# Tuning an antibody against a Serratia acetyltransferase

The target is an acetyltransferase from Serratia, possibly a single domain of it: MKIVLINAATLPIYRAELAQLLTDAVTHGASVGYDTQIPHEDAESYFHSLRPALAKGELLLWIARDESGVIGTVQLALCQKPNGRNRAEVQKLLVHSRARRNGVGASVDEIAGKNGA

The starting antibody Fv, with VH and VL each numbered sequentially, is: VH: QVQLQQPGAELVKPGASVKLSCKASGYTSLRYEMNWVKQRPGQGLEWIGNILPILGITNYNERFKSKATLTVDTSSSTAYMQLSSLTSDDSAVYYCARGDSDTNTMAYWGQGTLVTVSA VL: EIVMTQAAPSVPVTPGESVSISCRSSKSVVYNGVETDLYWFLQRPGQSPQLLIYRASNRFSGVPDRFSGSGSGTAFTLRISRVEAEDVGVYYCLQDYVSPDTFGAGTKLELK

A model of the two together, with the target as the first chain:
Amino acid sequence: MKIVLINAATLPIYRAELAQLLTDAVTHGASVGYDTQIPHEDAESYFHSLRPALAKGELLLWIARDESGVIGTVQLALCQKPNGRNRAEVQKLLVHSRARRNGVGASVDEIAGKNGA
Amino acid sequence: QVQLQQPGAELVKPGASVKLSCKASGYTSLRYEMNWVKQRPGQGLEWIGNILPILGITNYNERFKSKATLTVDTSSSTAYMQLSSLTSDDSAVYYCARGDSDTNTMAYWGQGTLVTVSA
Amino acid sequence: EIVMTQAAPSVPVTPGESVSISCRSSKSVVYNGVETDLYWFLQRPGQSPQLLIYRASNRFSGVPDRFSGSGSGTAFTLRISRVEAEDVGVYYCLQDYVSPDTFGAGTKLELK
């Protein structure tokens, strides 16, 4: 599994797959703040909209991929509260349904528990 | 300017453990994977594994999974690799190498630590 | 695991000549038809490896334009035009398309 930190310039390379990952998560019952279905184009537009926050360093976006494609993603919003930059909020933690069956979801869920507190 | 600082050498006994350090300059290094690479004298490069410090995610080459343990101290921007149950086969130079988002590879390398395992 | 093969263990060269170093992968290292996960590193004597070429054909910052990479799929070439004495060392290809990352065995560039 390869982990890639995405920036505003590289996001277009993975945007369609990120959209597919979001669609897979919604279709397979994950709660991600959308109705039961989203059009692929709306999912792509969502990820495209992240570029300003990525460029400003206000959001960090990673993907996990294997040879089959993007199998996971996580966003980390960097908090601007008085305690400084050490605080981060996990957003949009998604794992493809095929990767959940292979045990990858356990590692990703562990990350969400550590950062969500 | 990215700099990775490694100690130059470690002399250790067979059967012992050693913990190698790699101190990264700049707090932004925590968001990039830190890789570890082995090179025996006169031989090629072997990827051991990596760690993403800000999330604590590790990936290991299966050949090193029982030998190496990767950790990080985020407060000091220092990555560590512990090598256990040392044998003469573990005598090598060990590099740390930081990832990069523009290149998607090991763009920045430390100077390496020479580990010598001698009876 | 993907095996990276550099068939030539060494290449003798005279300064000013151009040379090519080959690397083959046991499987395609092209992700999604758009990203080639193939890299070239130089290790000069007594030094750490340094990145030369990323994603098959892009020069890393500070790398002279006499270095160029080409190829796709499973067959890749590093070309060094007008070799200089400072170019001597061992050249490694690397793939990170699938885990584990794997290097070729290296090709040593030597002065005749």

Every structure and outcome here comes from computation, not from experiment.

## CDR-H2 and CDR-L3

What happens with VH L55H, in CDR-H2? The predicted effect is strongly negative. VH Leu55 rests against the target's Trp62 and Ile111, and with histidine there the model finds no reliable binding pose. A polar ring probably makes a poor partner for these hydrophobic side chains.

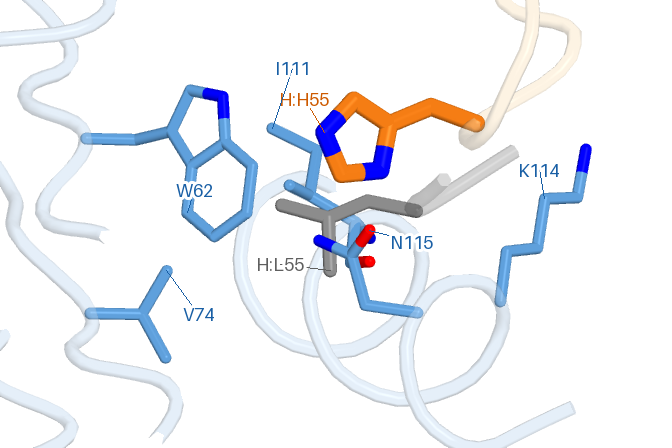
VH L55H near the target's Trp62 and Ile111, with the old side chain gray, the new one orange and target residues blue. The close-ups each come from a single predicted structure, whose polar contacts are dashed; the text goes by what most predictions agree on, which may be fewer bonds.

How about VH L52D in CDR-H2 with VL D96R in CDR-L3? This mutant is less likely to bind, by the model, and has no convincing pose. VH Leu52 lies against target Trp62, while VL Asp96 forms a salt bridge with target Lys2. Either swap could be responsible: one puts a charge by an aromatic ring, and the other brings two positive charges together.

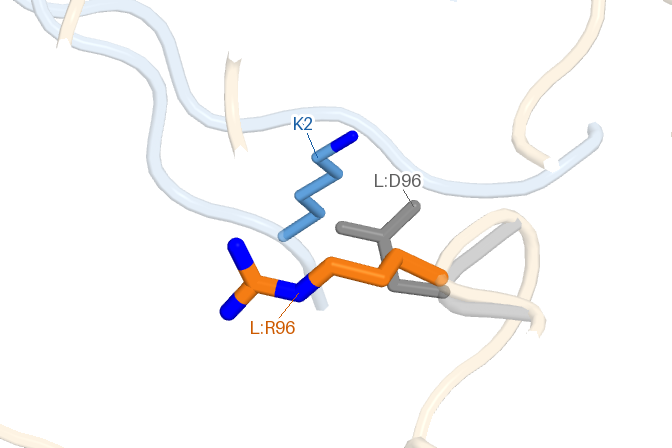
VL D96R beside target Lys2, with the mutant laid onto the earlier design's pose.

## CDR-H3 and CDR-L1

What do VH N104Q in CDR-H3 and VL E35Q in CDR-L1 do together? They are expected to enhance affinity, and both are carried forward. VH Asn104 only grazes the target, whereas the longer glutamine meets target Val4 and hydrogen bonds to Tyr14 and, through its own backbone, to Lys2. VL Gln35 gives up a salt bridge with target Arg65, but keeps its bond to Tyr14 and adds contact with Ile13. The extra reach at VH 104 may help, though the swaps are not tested separately.

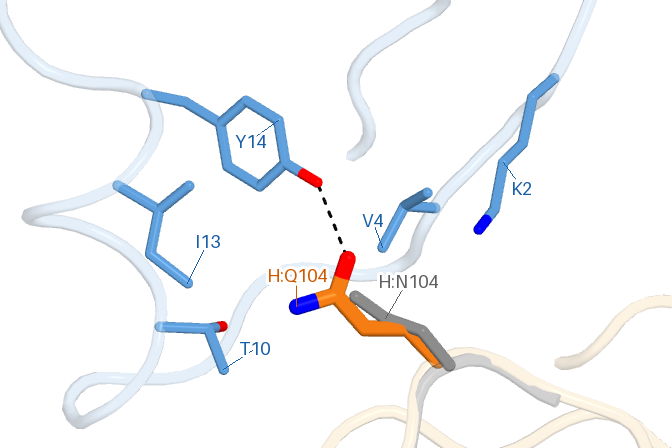
VH N104Q among the target's Lys2, Val4 and Tyr14.

How does VH S101L fare with VL Y31F, in the same two loops? The modelled interface deteriorates sharply, leaving no dependable pose. In the best design so far, VH Ser101 hydrogen bonds to the backbone of target Leu5. VL Tyr31 nestles against the target's Tyr14, Arg65 and Gly69 and bonds to Glu17. Each swap removes a hydroxyl, so lost polar contacts are a plausible cause.

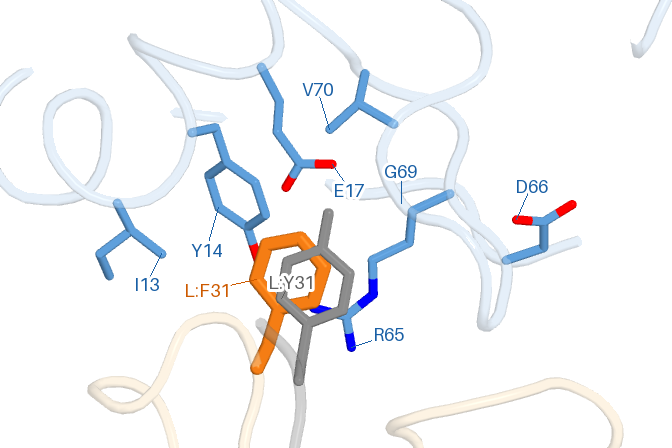
VL Y31F with the target's Tyr14, Glu17, Arg65 and Gly69.

And VH S101M with VL Y31D? Predicted affinity is essentially unchanged, so the best design so far stays. VH Met101 trades serine's hydrogen bond for contact with target Leu5, whose backbone now bonds to VH Gln104. VL Asp31 loses target Glu17 but gains a hydrogen bond to Tyr14 and a salt bridge with Arg65. Neither hydroxyl is indispensable, then, perhaps because other polar contacts can compensate.

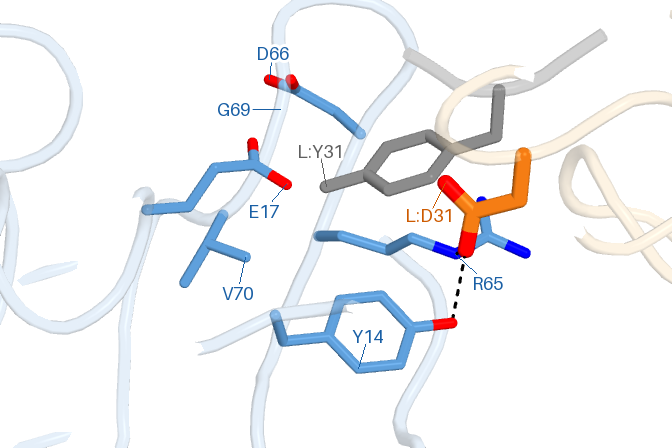
VL Y31D near the target's Tyr14, Glu17 and Arg65.

## CDR-H1 and its partners

What comes of two tryptophans, VH Y32W in CDR-H1 and VL Q35W in CDR-L1? The mutant is far less likely to bind, by the model, which cannot place it with confidence. VH Tyr32 sits against target Leu5, and VL Gln35 meets target Ile13 and Tyr14. The larger rings may crowd one or both sites.

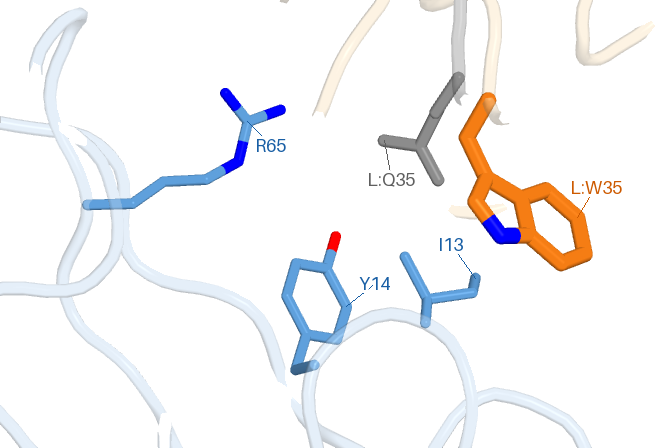
VL Q35W beside the target's Ile13, Tyr14 and Arg65.

What about VH E33P with VL V34D, again in CDR-H1 and CDR-L1? The predicted effect is positive, and both swaps are kept. VH Pro33 touches target Ile3 as the glutamate did, and an uncharged ring may suit that hydrophobic neighbor better. VL Val34 only brushes target Ile13, and aspartate makes no lasting contact. Elsewhere, VH Arg31 regains contact with target Leu5 and VL Tyr39 bonds to target Lys2, so the benefit could be indirect.

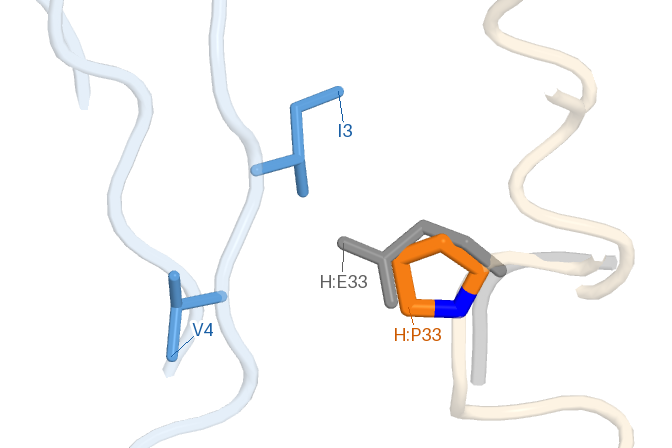
VH E33P next to the target's Ile3 and Val4.

Where does VH R31I in CDR-H1 lead when paired with VH Q104S? The pair is expected to reduce affinity. VH Ile31 preserves arginine's contacts with the target's Leu5, Leu60 and Trp62, and leans further onto Trp62. VH Ser104, however, loses the bonds to target Lys2 and Tyr14 and hardly reaches Val4. The shorter side chain at 104 seems the likelier cause.

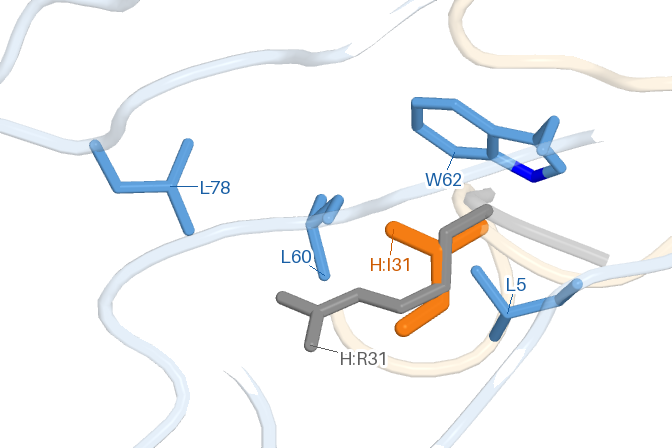
VH R31I among the target's Leu5, Leu60 and Trp62.

## CDR-L3, CDR-H2 and nearby loops

What does VL Y97R do on its own in CDR-L3? The modelled interface improves, making this the best design so far. VL Tyr97 lies against Glu67 in a target loop, and arginine keeps that contact while adding a hydrogen bond to Glu67's backbone. A positive charge plausibly suits this acidic spot, although no salt bridge appears. VL Asn32 also gains a bond to the backbone of target Ile13, while VL Gln35 loses its bond to target Tyr14.

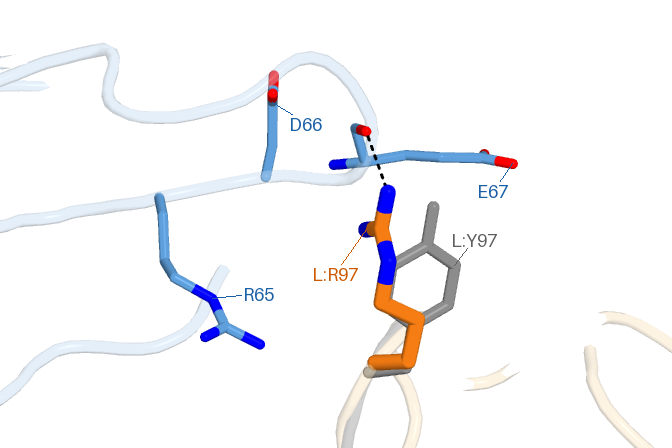
VL Y97R by the target's Arg65, Asp66 and Glu67.

How do VH L52W and VL R55K, in CDR-H2 and CDR-L2, compare? Their predicted effect is negative. VH Trp52 extends beyond leucine's partner, target Trp62, to reach Ile3, Val4 and Leu5, while VL Lys55 loses a faint contact with target Ile13. Meanwhile VH Arg31 drops its backbone bond to target Trp62, and VH Asn59 lets go of target Met1. The big ring may gain contact at its neighbors' expense.

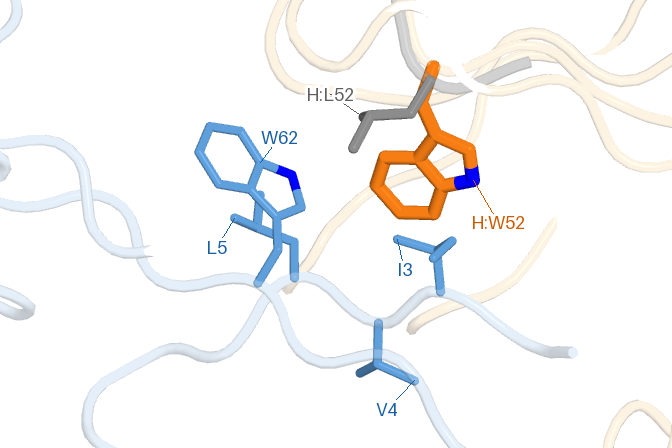
VH L52W with the target's Ile3, Val4, Leu5 and Trp62.

What follows from VH P53I in CDR-H2 plus VL D37N in CDR-L1? Binding becomes less likely, by the model. Neither residue at VH 53 makes steady contact with the target. VL Asp37 forms salt bridges with target Lys2 and Arg65, and neutral asparagine loses both. The missing charge is the apparent explanation, though replacing proline could also alter CDR-H2.

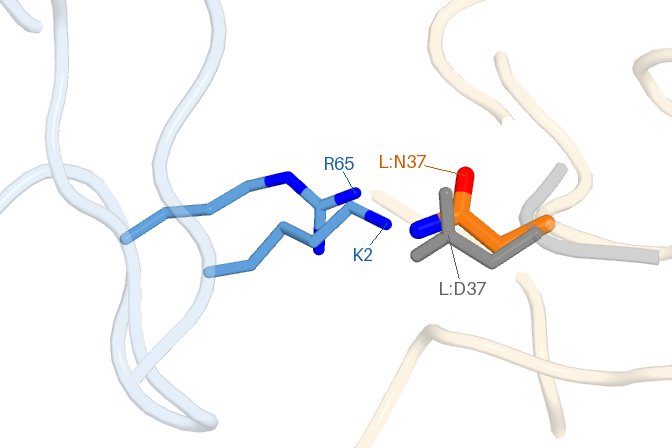
VL D37N near the target's Lys2 and Arg65.

What about VH I57W alone, in CDR-H2? The predicted effect is neutral, and the swap is not kept. VH Ile57 skims the target's Met1 and Ile3, whereas tryptophan settles against Ile3 and Val74 and hydrogen bonds to Ser107. There seems to be room here, but the contacts do not explain why filling it brings no gain.

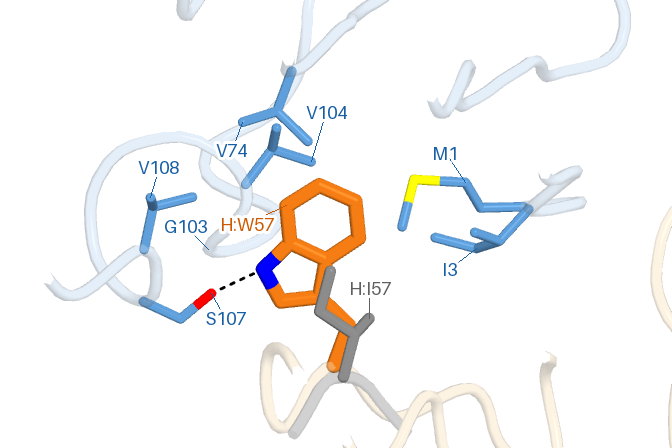
VH I57W among the target's Ile3, Val74 and Ser107.

## CDR-H3 and the surrounding loops

How does VH S101R do alongside VL R55G? The modelled interface deteriorates. VH Arg101 still touches target Asn7 but lacks serine's bond to the Leu5 backbone, and VL Gly55 gives up a marginal contact with target Ile13. VH Asp102 also loses its bond to target Asn7, and VH Gln104 its bonds to target Lys2 and Tyr14. Since methionine was tolerated at 101, length alone is an unlikely cause, but arginine's charge may unsettle the loop.

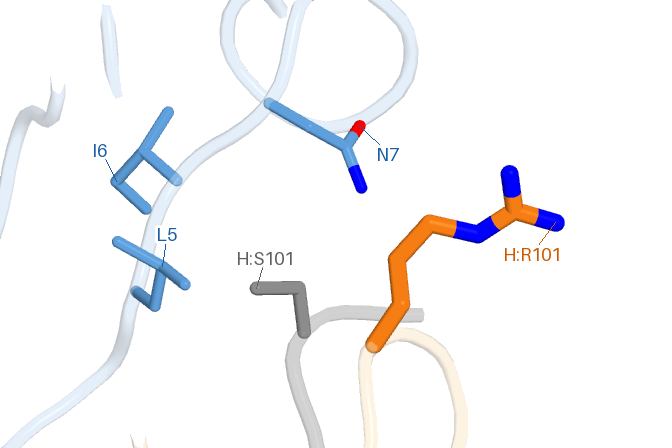
VH S101R beside the target's Leu5, Ile6 and Asn7.

What does VL S99G change in CDR-L3? Predicted affinity holds about level, and serine stays. VL Ser99 scarcely touches target Met1 and glycine has no stable contact, so there is probably little to lose.

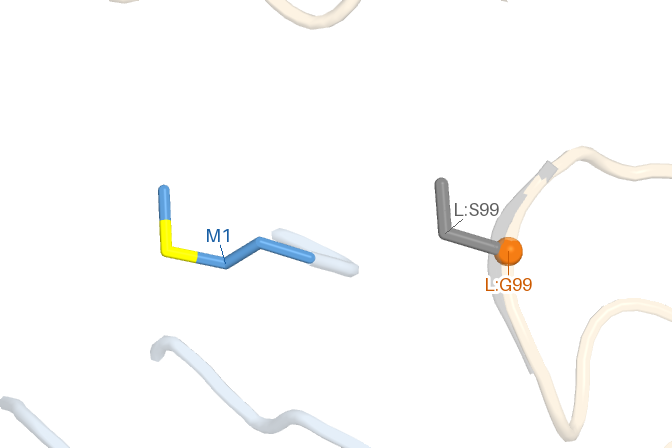
VL S99G near target Met1.

What happens when VH Y32W is paired with VH Q104A? These swaps are expected to reduce affinity. VH Trp32 keeps tyrosine's contact with target Leu5, which suggests that this ring alone did not cost the double-tryptophan mutant its pose. VH Ala104 retains the backbone bond to target Lys2 but loses Val4 and Tyr14. As with serine, a short side chain at 104 may be the problem.

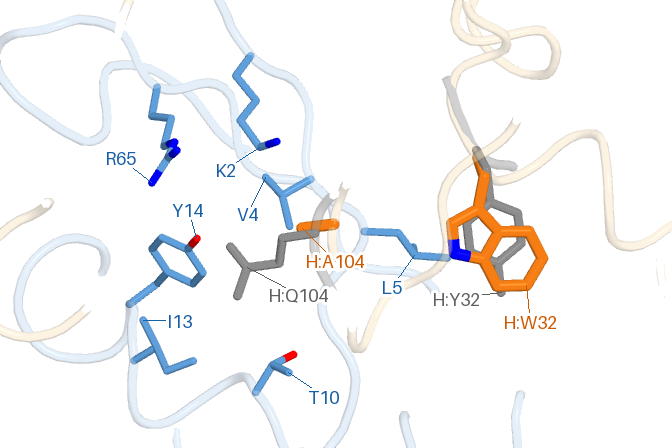
VH Q104A and VH Y32W with the target's Lys2, Val4, Leu5 and Tyr14.

## What this target wants

The best design overall combines VH E33P and N104Q with VL V34D, E35Q and Y97R. It is predicted to bind far better than the starting antibody, with moderate confidence in the modelled interface.

Its sequence is: VH: QVQLQQPGAELVKPGASVKLSCKASGYTSLRYPMNWVKQRPGQGLEWIGNILPILGITNYNERFKSKATLTVDTSSSTAYMQLSSLTSDDSAVYYCARGDSDTQTMAYWGQGTLVTVSA VL: EIVMTQAAPSVPVTPGESVSISCRSSKSVVYNGDQTDLYWFLQRPGQSPQLLIYRASNRFSGVPDRFSGSGSGTAFTLRISRVEAEDVGVYYCLQDRVSPDTFGAGTKLELK

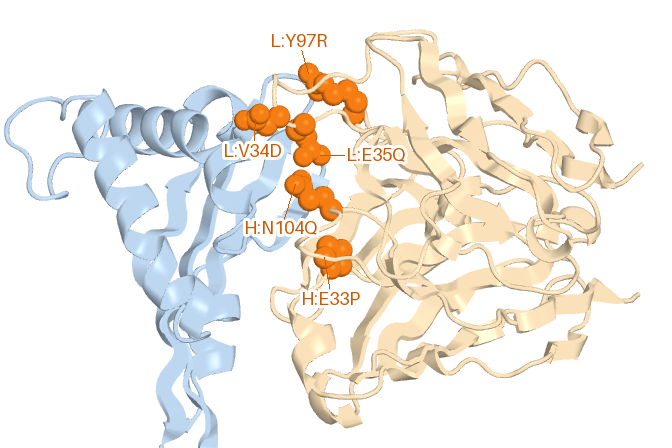
The final complex, with the target pale blue, the antibody pale orange and side chains that differ from the start as orange spheres.

The predictions favor hydrophobic side chains over the target's Ile3, Leu5, Trp62 and Ile111, supplied by VH Pro33, Tyr32, Leu52, Ile54 and Leu55. They also favor matched charges: VL Asp37 and Asp96 for target Lys2, with Asp37 reaching Arg65 too, and VL Arg97 beside target Glu67. Around target Tyr14, they prefer side chains able to hydrogen bond, such as a long glutamine at VH 104 and tyrosine at VL 31.

They argue against histidine at VH 55 and, less firmly because the swaps came in pairs, against shortening VH 104, removing the negative charge at VL 37 or 96, and placing a charge at VH 52 or 101. Extra bulk is no shortcut either, since no mutant with an added tryptophan improves predicted affinity.